User: What surface does this nanobody cover on its target, a helix-turn-helix domain-containing protein from Gammaproteobacteria?

Target: MSNQESYLRLLSESGLTQAQSAELITAVTQRPCSVRTVRSWLADSTKPSARPCPDWAIAALTKGITELSNT

Starting nanobody: QVQLVESGGGLVQPGGSLRLSCAASGIISTLFVAGWYRQAPGKQRELVARSRFDSNIEYADSVKGRFTISRDNDKSTVYLQMNSLKPEDTAVYYCNIKAVYRGTRRIEESWGQGTQVTVSS

Predicted complex (target, then binder):
């Protein structure tokens, strides 16, 4: 499964919007992550704005979702 | 530090209704989790209702169909509508929020100090 497919699956299963996932990644990493960056990771690979989704983004999003599930 | 202010508790007869409110002192940038918990004397605190990620709502079996969690889109307020109240609903009710507030980059977990709900004839 590609990182793009993994990211989309994480959004679907958690119910997060792209904007919310960017906020969560920002909080987990303590570094800015914009919704524009998330959209570039999810863009069709034929578009000039497309960027490969990095492994660290999957790790950060997964960590953030896990932390929110602990109550 | 952000504070949560709970209101709407009180004494009510069986079959009555109450609406609890939980207002945050800061402006919520992103709300990830909002929940209501309750604790009766001598018992462990238990989940009553929880909304995760705006789409995942859980209720304790004992309150399903009677209680509804909601929030105000334009305000940093979470509600618990409590209908058909029973004596076994008597407890201190606590609000829990996990959010990023305006002006911060951190997920913060906040708890209210509790509001008493007493259901008695």
């Amino acid at each position: 499964m590609s990182n793009q497919e993994s990211y989309l699956r994480l959004l679907s299963e958690s119910g997060l919007t792209q904007a919310q996932s960017a906020e969560l990644i920002t909080a987990v990493t303590q570094r800015p992550c914009s919704v524009r960056t998330v959209r570039s990771w999810l863009a069709d690979s034929t578009k000039p704005s497309a960027r490969p989704c990095p492994d660290w983004a999957i790790a950060a999003l997964t960590k953030g979702i896990t932390e929110l599930s602990n109550t | 530090q952000v504070q949560l202010v709970e209101s709407g508790g009180g004494l009510v007869q069986p079959g009555g209704s109450l609406r609890l409110s939980c207002a945050a002192s800061g402006i919520i940038s992103t709300l990830f989790v909002a929940g209501w918990y309750r604790q009766a004397p001598g018992k462990q605190r238990e989940l009553v209702a929880r909304s995760r990620f705006d789409s995942n709502i859980e209720y304790a079996d004992s309150v399903k169909g009677r209680f509804t969690i909601s929030r105000d889109n334009d305000k940093s307020t979470v509600y618990l509508q409590m209908n058909s109240l029973k004596p076994e609903d008597t407890a201190v009710y606590y609000c829990n929020i996990k959010a990023v507030y305006r002006g911060t980059r951190r997920i913060e977990e906040s708890w209210g100090q509790g509001t008493q709900v007493t259901v008695s004839s």

Advisor: It covers a helical face of the target containing Leu16, Leu24, Ala27 and Leu68, bordered by polar residues such as Gln20 and Glu23. Numbering runs sequentially along each chain, not by an antibody scheme. All structures and binding changes here are computed, with no measurement to confirm them.

User: Each round builds on the best design so far, the reference, and substitutions are always in the binder. First, a claim: arginine in place of Phe53 impairs recognition. True?

Advisor: True, recognition is predicted to suffer. In CDR2, Phe53 rests against the target's Ser14, Leu16 and Leu68, whereas the variant cannot be placed reliably. A long, charged side chain probably sits poorly beside those leucines.

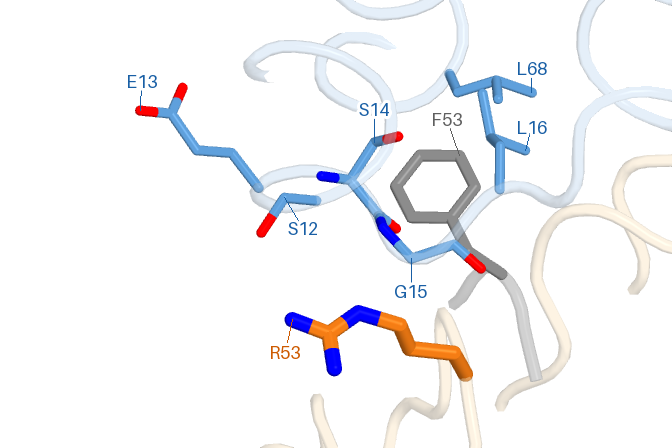
Arginine in place of Phe53 near the target's Ser14, Leu16 and Leu68, with the old side chain gray, the new orange and target residues blue. Here and below, any dashes link polar atoms that lie close in one sampled model; some don't hold up in repeat predictions, and the text doesn't count them.

User: With arginine in place of Phe32 and tyrosine in place of Phe53, is the binder stronger or weaker?

Advisor: Much weaker, by prediction, with no dependable pose. Phe32 in CDR1 ordinarily touches the target's Leu16, Gln20, Glu23, Leu24 and Leu68. Putting charge among these leucines may be costly, though the tyrosine could share the blame.

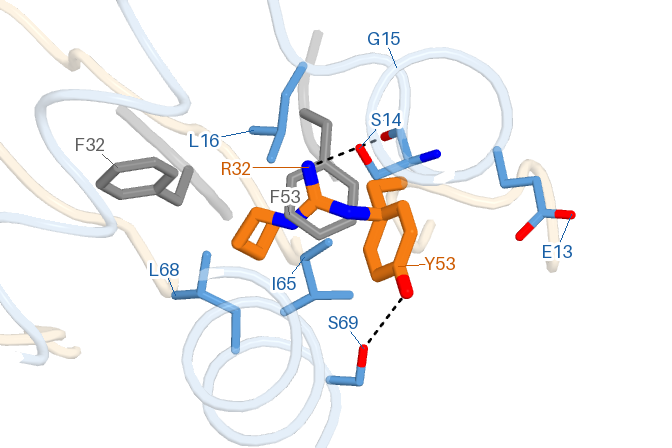
Arginine in place of Phe32 and tyrosine in place of Phe53, near the target's Ser14, Leu16 and Leu68.

User: Is aspartate in place of Phe32, with histidine in place of Lys98, worth pursuing?

Advisor: No, it is predicted to bind worse, and its position is uncertain. Aspartate replaces the greasy ring with charge. Histidine may be too short to copy Lys98 in CDR3, which contacts the target's Leu68 and hydrogen-bonds to Thr71 and the Asn70 backbone.

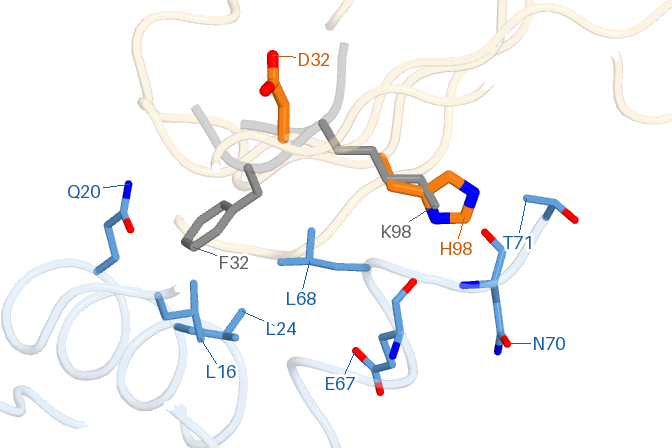
Aspartate in place of Phe32 and histidine in place of Lys98, near the target's Leu24, Leu68 and Thr71.

User: Is phenylalanine in place of Arg106, with glutamate in place of Ile107, bad news for binding?

Advisor: Yes, the prediction is unfavorable, and no clear pose emerges. In CDR3, Arg106 only grazes the target's Ala27 and Gln30, while Ile107 nestles against Leu24 and Ala27. Charge on that nonpolar patch is a plausible cause, though untested alone.

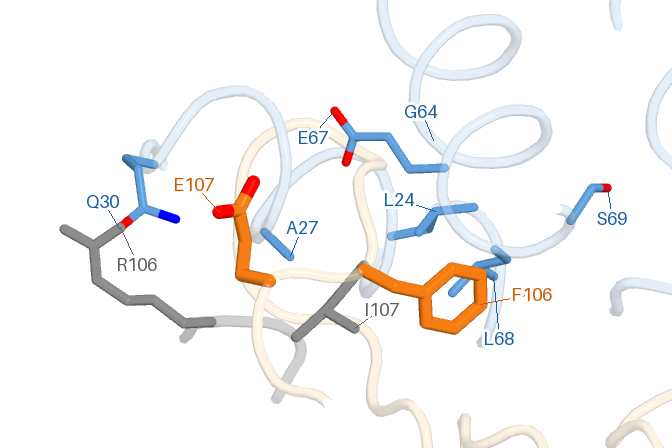
Phenylalanine in place of Arg106 and glutamate in place of Ile107, overlaid on the earlier pose near the target's Leu24, Ala27 and Gln30.

User: Briefly, what is the expected effect of tryptophan in place of Ile107?

Advisor: It is expected to diminish binding. The variant has no trustworthy placement, suggesting that the spot by the target's Leu24 and Ala27 accommodates isoleucine better than a bulky double ring.

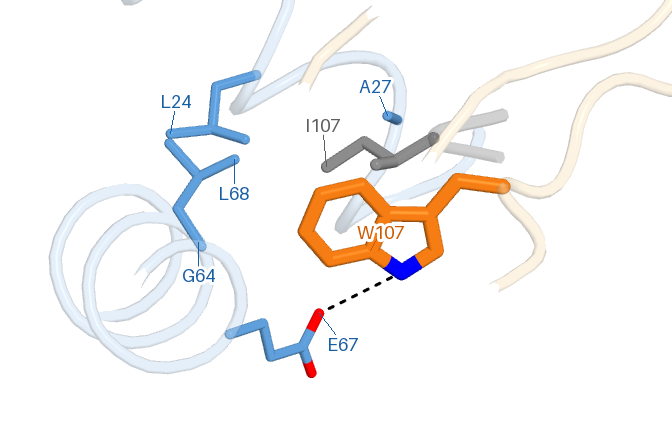
Tryptophan in place of Ile107, near the target's Leu24 and Ala27.

User: Does threonine in place of Val100 make a better binder?

Advisor: No, predicted binding is about the same. These similarly shaped side chains both just brush the target's Glu23 and Ala27 from CDR3, so the added hydroxyl seems to matter little. The starting design remains the reference.

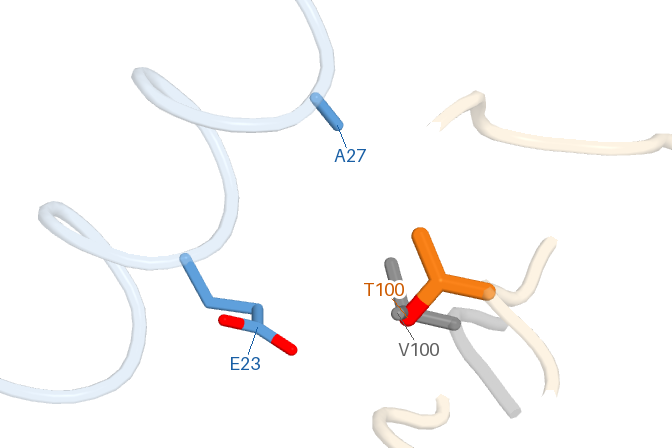
Threonine in place of Val100, near the target's Glu23 and Ala27.

User: Lysine in place of Asn56, with arginine in place of Lys98, impairs recognition. True?

Advisor: Not true; predicted recognition improves, and this becomes the reference. Asn56 in CDR2 has no lasting contact, but the longer lysine hydrogen-bonds to the target's Glu13 backbone. Arg98 lies against Leu68 and Asn70 without the former hydrogen bonds. The pose shifts: the binder's Leu31, Val100 and Ile107 gain contacts, while Thr30 and Phe32 lose some. Neither substitution can take sole credit.

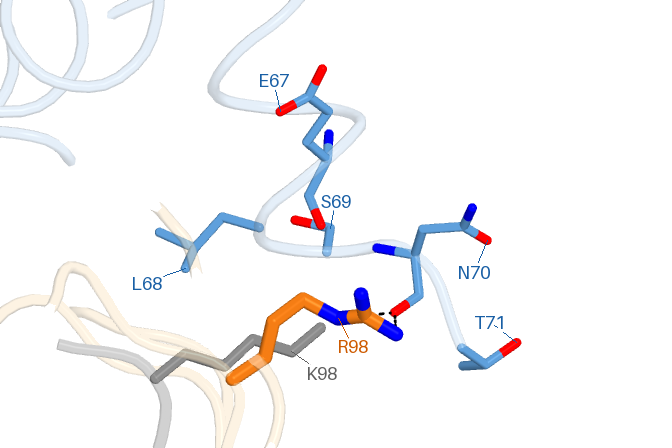
Arginine in place of Lys98, near the target's Leu68, Asn70 and Thr71.

User: Would phenylalanine in place of Arg98, with glutamine in place of Arg105, be stronger or weaker?

Advisor: Weaker, in the model. Phe98 still meets the target's Leu68 and Asn70, and CDR3 position 105 keeps its backbone hydrogen bond to Gln30. The binder's Leu31 leaves Leu68, while its Arg52 gains contact with Ser69. These small differences do not clearly explain the decline.

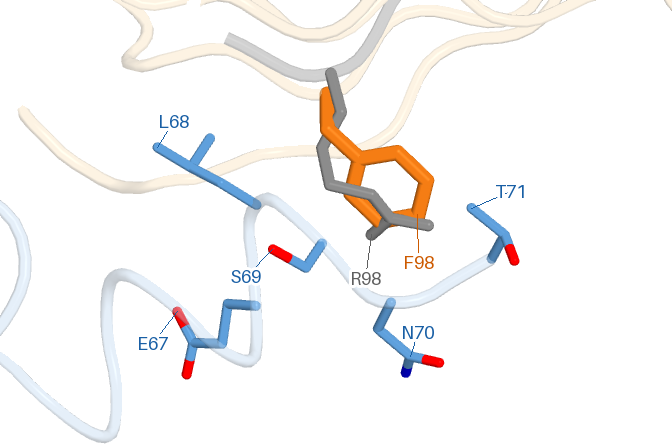
Phenylalanine in place of Arg98, near the target's Leu68 and Asn70.

User: Is valine in place of Arg50, with serine in place of Ile107, worth pursuing?

Advisor: No, predicted binding is far worse, and the pose is unresolved. Arg50 in CDR2 only skims the target's Thr71, but Ile107 now covers Leu24, Glu67 and Leu68. Small, polar serine probably cannot replace that packing, although valine may contribute too.

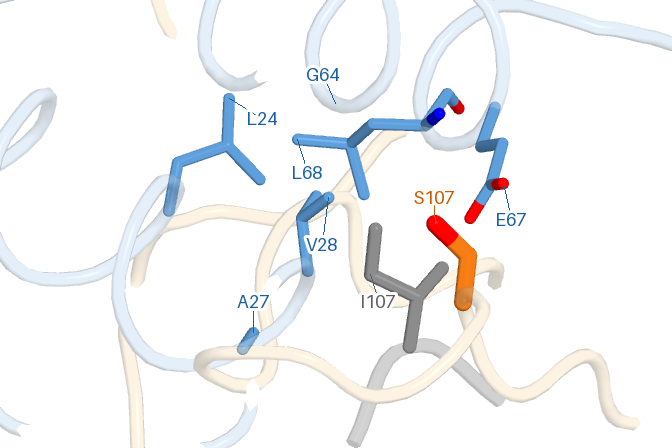
Serine in place of Ile107, overlaid on the earlier pose near the target's Leu24, Glu67 and Leu68.

User: Is threonine in place of Arg50, with aspartate in place of Arg106, bad news?

Advisor: Yes, binding is predicted to weaken. Position 50 loses its faint touch on the target's Thr71, the short aspartate hardly reaches Gln30 where arginine rests, and the binder's Phe53 leaves Ser14. Lost reach or lost positive charge could be responsible.

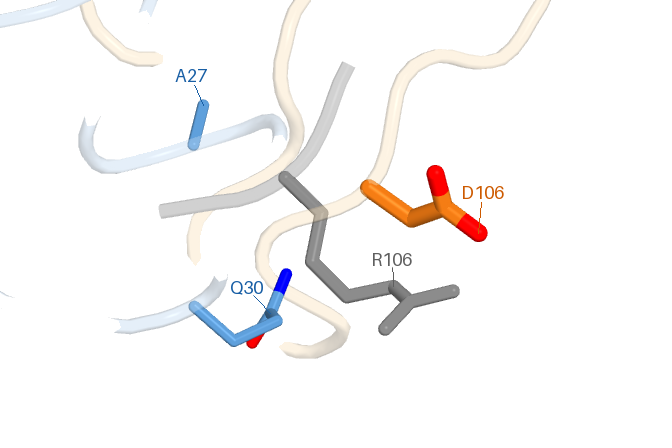
Aspartate in place of Arg106, near the target's Ala27 and Gln30.

User: What is the expected effect of asparagine in place of Arg102 and lysine in place of Arg106?

Advisor: Essentially none is expected, so the reference stands. CDR3 position 102 makes no consistent contact either way. Lysine, long and positive like arginine, preserves the contact with the target's Gln30, and the binder's Ile107 adds one with Gly64.

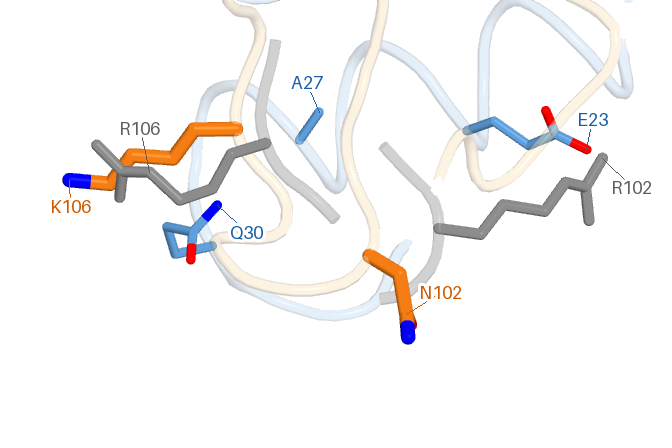
Asparagine in place of Arg102 and lysine in place of Arg106, near the target's Ala27 and Gln30.

User: Does histidine in place of Arg52, with isoleucine in place of Arg102, make a better binder?

Advisor: No, it is predicted to be comparable and is not kept. Histidine loses the hydrogen bond from CDR2 to the target's Ser69, position 102 stays disengaged, and the binder's Leu31 picks up Leu16. That hydrogen bond seems dispensable or compensated.

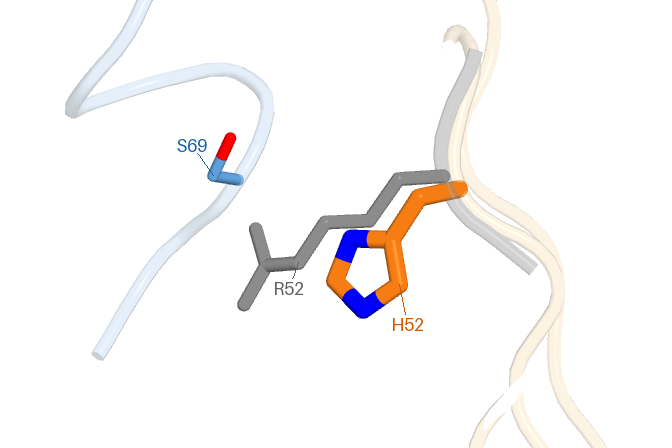
Histidine in place of Arg52, near the target's Ser69.

User: Arginine in place of Lys56, with tyrosine in place of Ile107, impairs recognition. True?

Advisor: True, according to the prediction. Arginine loses the hydrogen bond to the target's Glu13 backbone, and tyrosine keeps Glu67 and Leu68 but not Leu24. The binder shifts, its Thr30 and Phe32 gaining contacts while Leu31, Val33 and Arg98 lose some. A ring at 107 may again fit poorly, but the two effects cannot be separated.

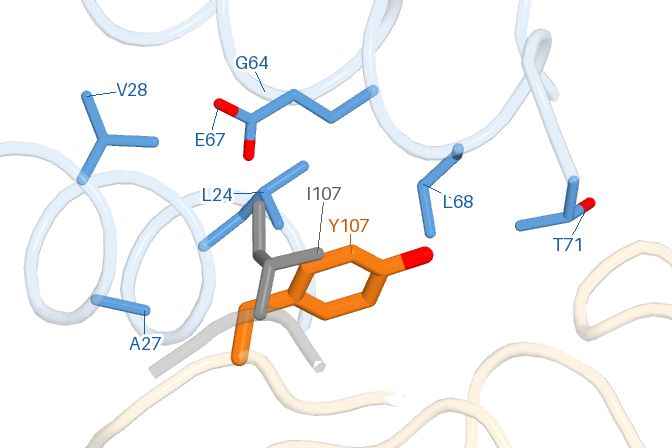
Tyrosine in place of Ile107, near the target's Leu24, Glu67 and Leu68.

User: Would glycine in place of Phe53, with threonine in place of Val100, be stronger or weaker?

Advisor: Stronger, by prediction, making it the new reference. Glycine gives up the ring's packing and only grazes the target's Ser14, Gly15, Leu16 and Gln20, while Thr100 loosens contact with Ala27. The pose shifts, bringing the binder's Thr30 against Gln20 and Glu23 and its Phe32 against Glu23; Leu31 leaves Leu68 and Ile107 leaves Glu67. Threonine alone was neutral earlier, so glycine is the likelier cause, perhaps letting CDR2 settle closer.

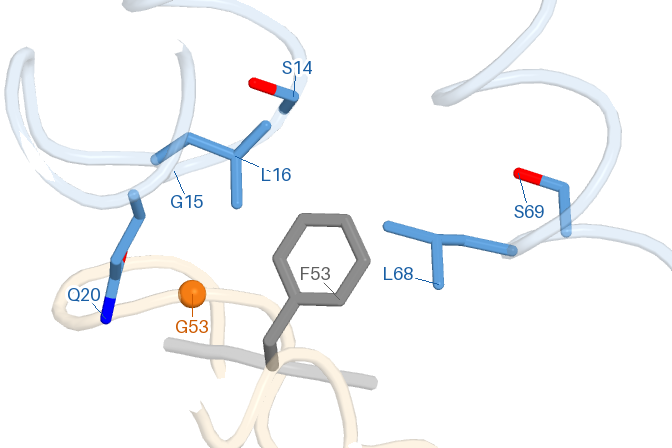
Glycine in place of Phe53, near the target's Ser14, Gly15, Leu16 and Gln20.

User: Is isoleucine in place of Leu31 worth pursuing?

Advisor: Yes, it is predicted to bind better and becomes the reference. Either side chain only brushes the target's Gln20, but the binder's neighboring Phe32 now presses against that residue. The benefit may be indirect, with isoleucine's branching adjusting CDR1.

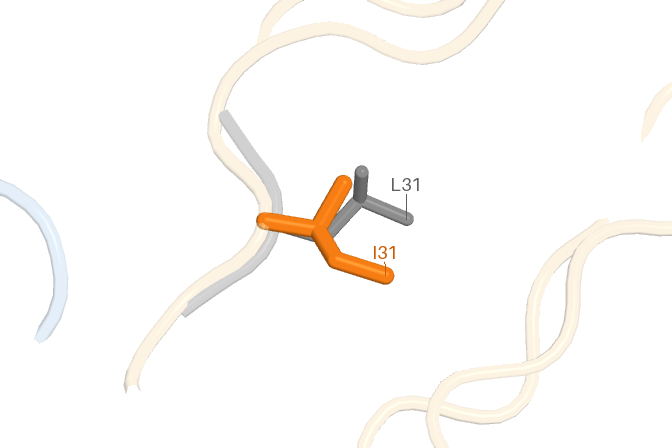
Isoleucine in place of Leu31, with no target residue close enough to be drawn.

User: Is glycine in place of Arg52, with threonine in place of Ile107, bad news?

Advisor: Yes, very bad in the prediction, with no credible pose. Arg52 lightly touches the target's Ser14, Gly15, Leu68 and Ser69, while Ile107 sits against Leu24, Ala27 and Leu68. Threonine offers less nonpolar surface, and a second consecutive glycine may loosen CDR2.

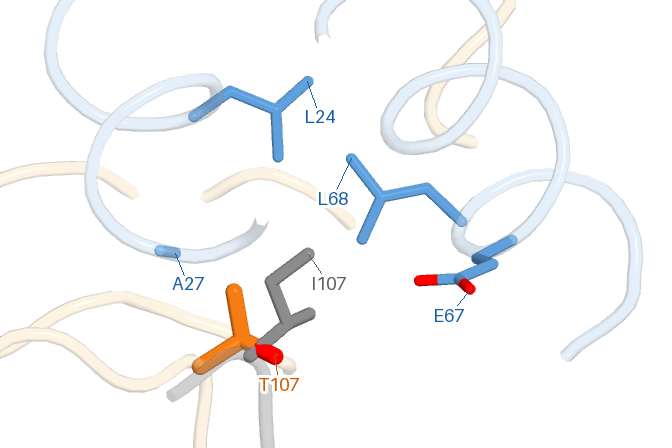
Threonine in place of Ile107, near the target's Leu24, Ala27 and Leu68.

User: What is the expected effect of asparagine in place of Gly53?

Advisor: It is expected to diminish binding greatly. Asparagine contacts the target's Leu16 and hydrogen-bonds to Gln20, and the binder's Thr30 and Arg50 gain hydrogen bonds too. However, Phe32 trades Gln20 and Glu23 for Leu16, and Thr30 loses its packing against Glu23. A side chain here seems to disturb the fit more than new hydrogen bonds repay.

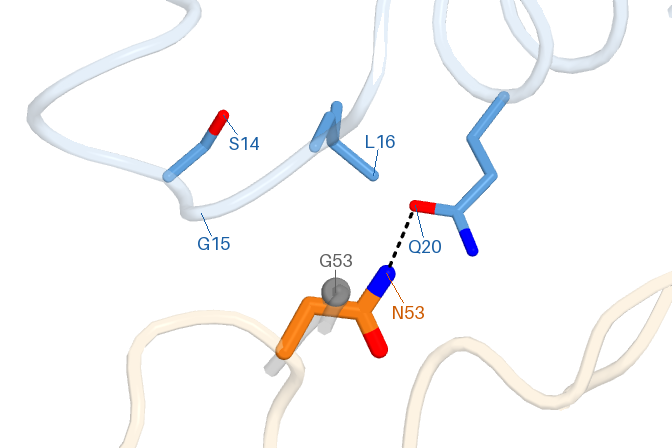
Asparagine in place of Gly53, near the target's Leu16 and Gln20.

User: Does alanine in place of Phe32, with arginine in place of Lys56, make a better binder?

Advisor: No, a far worse one is predicted, with no reliable placement. Alanine is presumably too small to span the target's Gln20, Glu23, Leu24 and Leu68 as the ring does. Arginine may also disrupt the fit that Lys56 has along Glu13, Ser14 and Gly15.

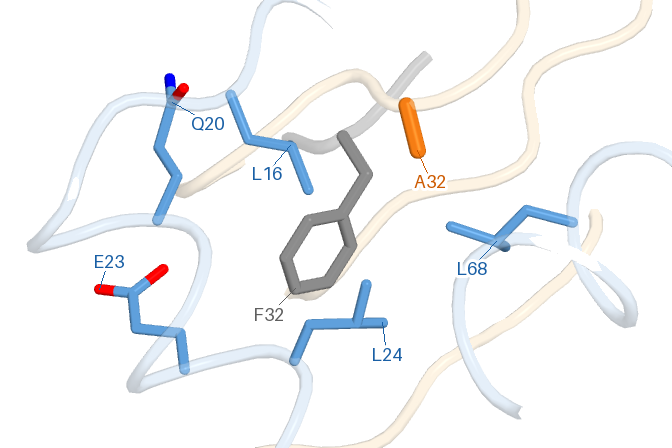
Alanine in place of Phe32, near the target's Gln20, Glu23, Leu24 and Leu68.

User: Tyrosine in place of Thr30, with glutamate in place of Arg98, impairs recognition. True?

Advisor: True, predicted recognition falls sharply, and the pose is indeterminate. In the reference, Thr30 meets the target's Glu23, and Arg98 meets Leu68 and Thr71. Tyrosine might crowd CDR1, or glutamate might be repelled by the target's nearby Glu67.

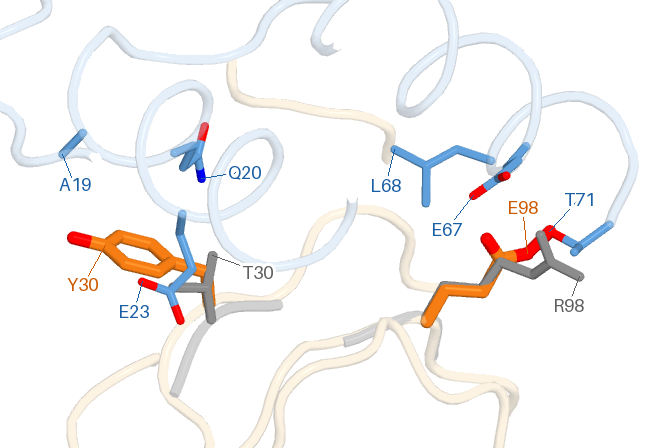
Tyrosine in place of Thr30 and glutamate in place of Arg98, near the target's Glu23, Glu67 and Leu68.

User: Which design is best overall?

Advisor: The one carrying Ile31, Gly53, Lys56, Arg98 and Thr100. It is predicted to bind far better than the start, though its modelled interface is only moderately certain.

Final nanobody: QVQLVESGGGLVQPGGSLRLSCAASGIISTIFVAGWYRQAPGKQRELVARSRGDSKIEYADSVKGRFTISRDNDKSTVYLQMNSLKPEDTAVYYCNIRATYRGTRRIEESWGQGTQVTVSS

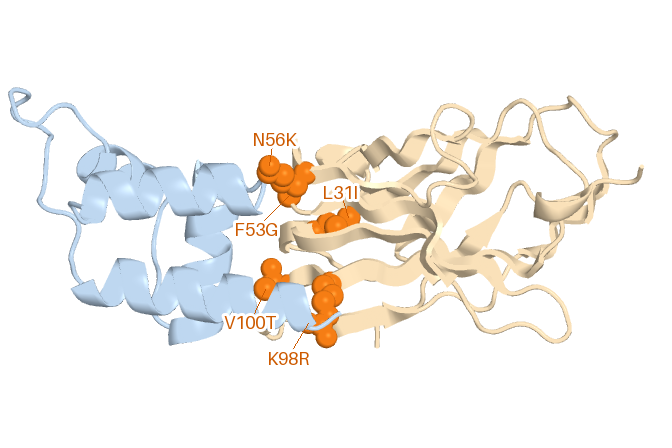
The whole final complex, with the target pale blue, the binder pale orange and side chains that differ from the start as orange spheres.

User: What does this target want from a binder?

Advisor: The predictions favor nonpolar cover for the target's Leu24, Ala27 and Leu68, supplied by the binder's aromatic Phe32 and branched Ile107, with Val33 assisting. In CDR1, they prefer isoleucine at 31, while Ser29 and Thr30 meet the target's Glu23.

In CDR2 they favor glycine at 53. With it present, the binder's Asp54 and Ser55 form backbone hydrogen bonds with the target's Gly15, and Asp54 also bonds to Gln20. Long, positive side chains suit the edges: lysine at 56 and arginine at 98, favored as a pair, and arginine or lysine at 106. Positions 100 and 102 appear tolerant.

The predictions argue against arginine or asparagine at 53 and tryptophan at 107. With less certainty, because these come in pairs, they also disfavor charged or tiny residues at 32, polar ones at 107, arginine at 56 and loss of the positive charge at 98.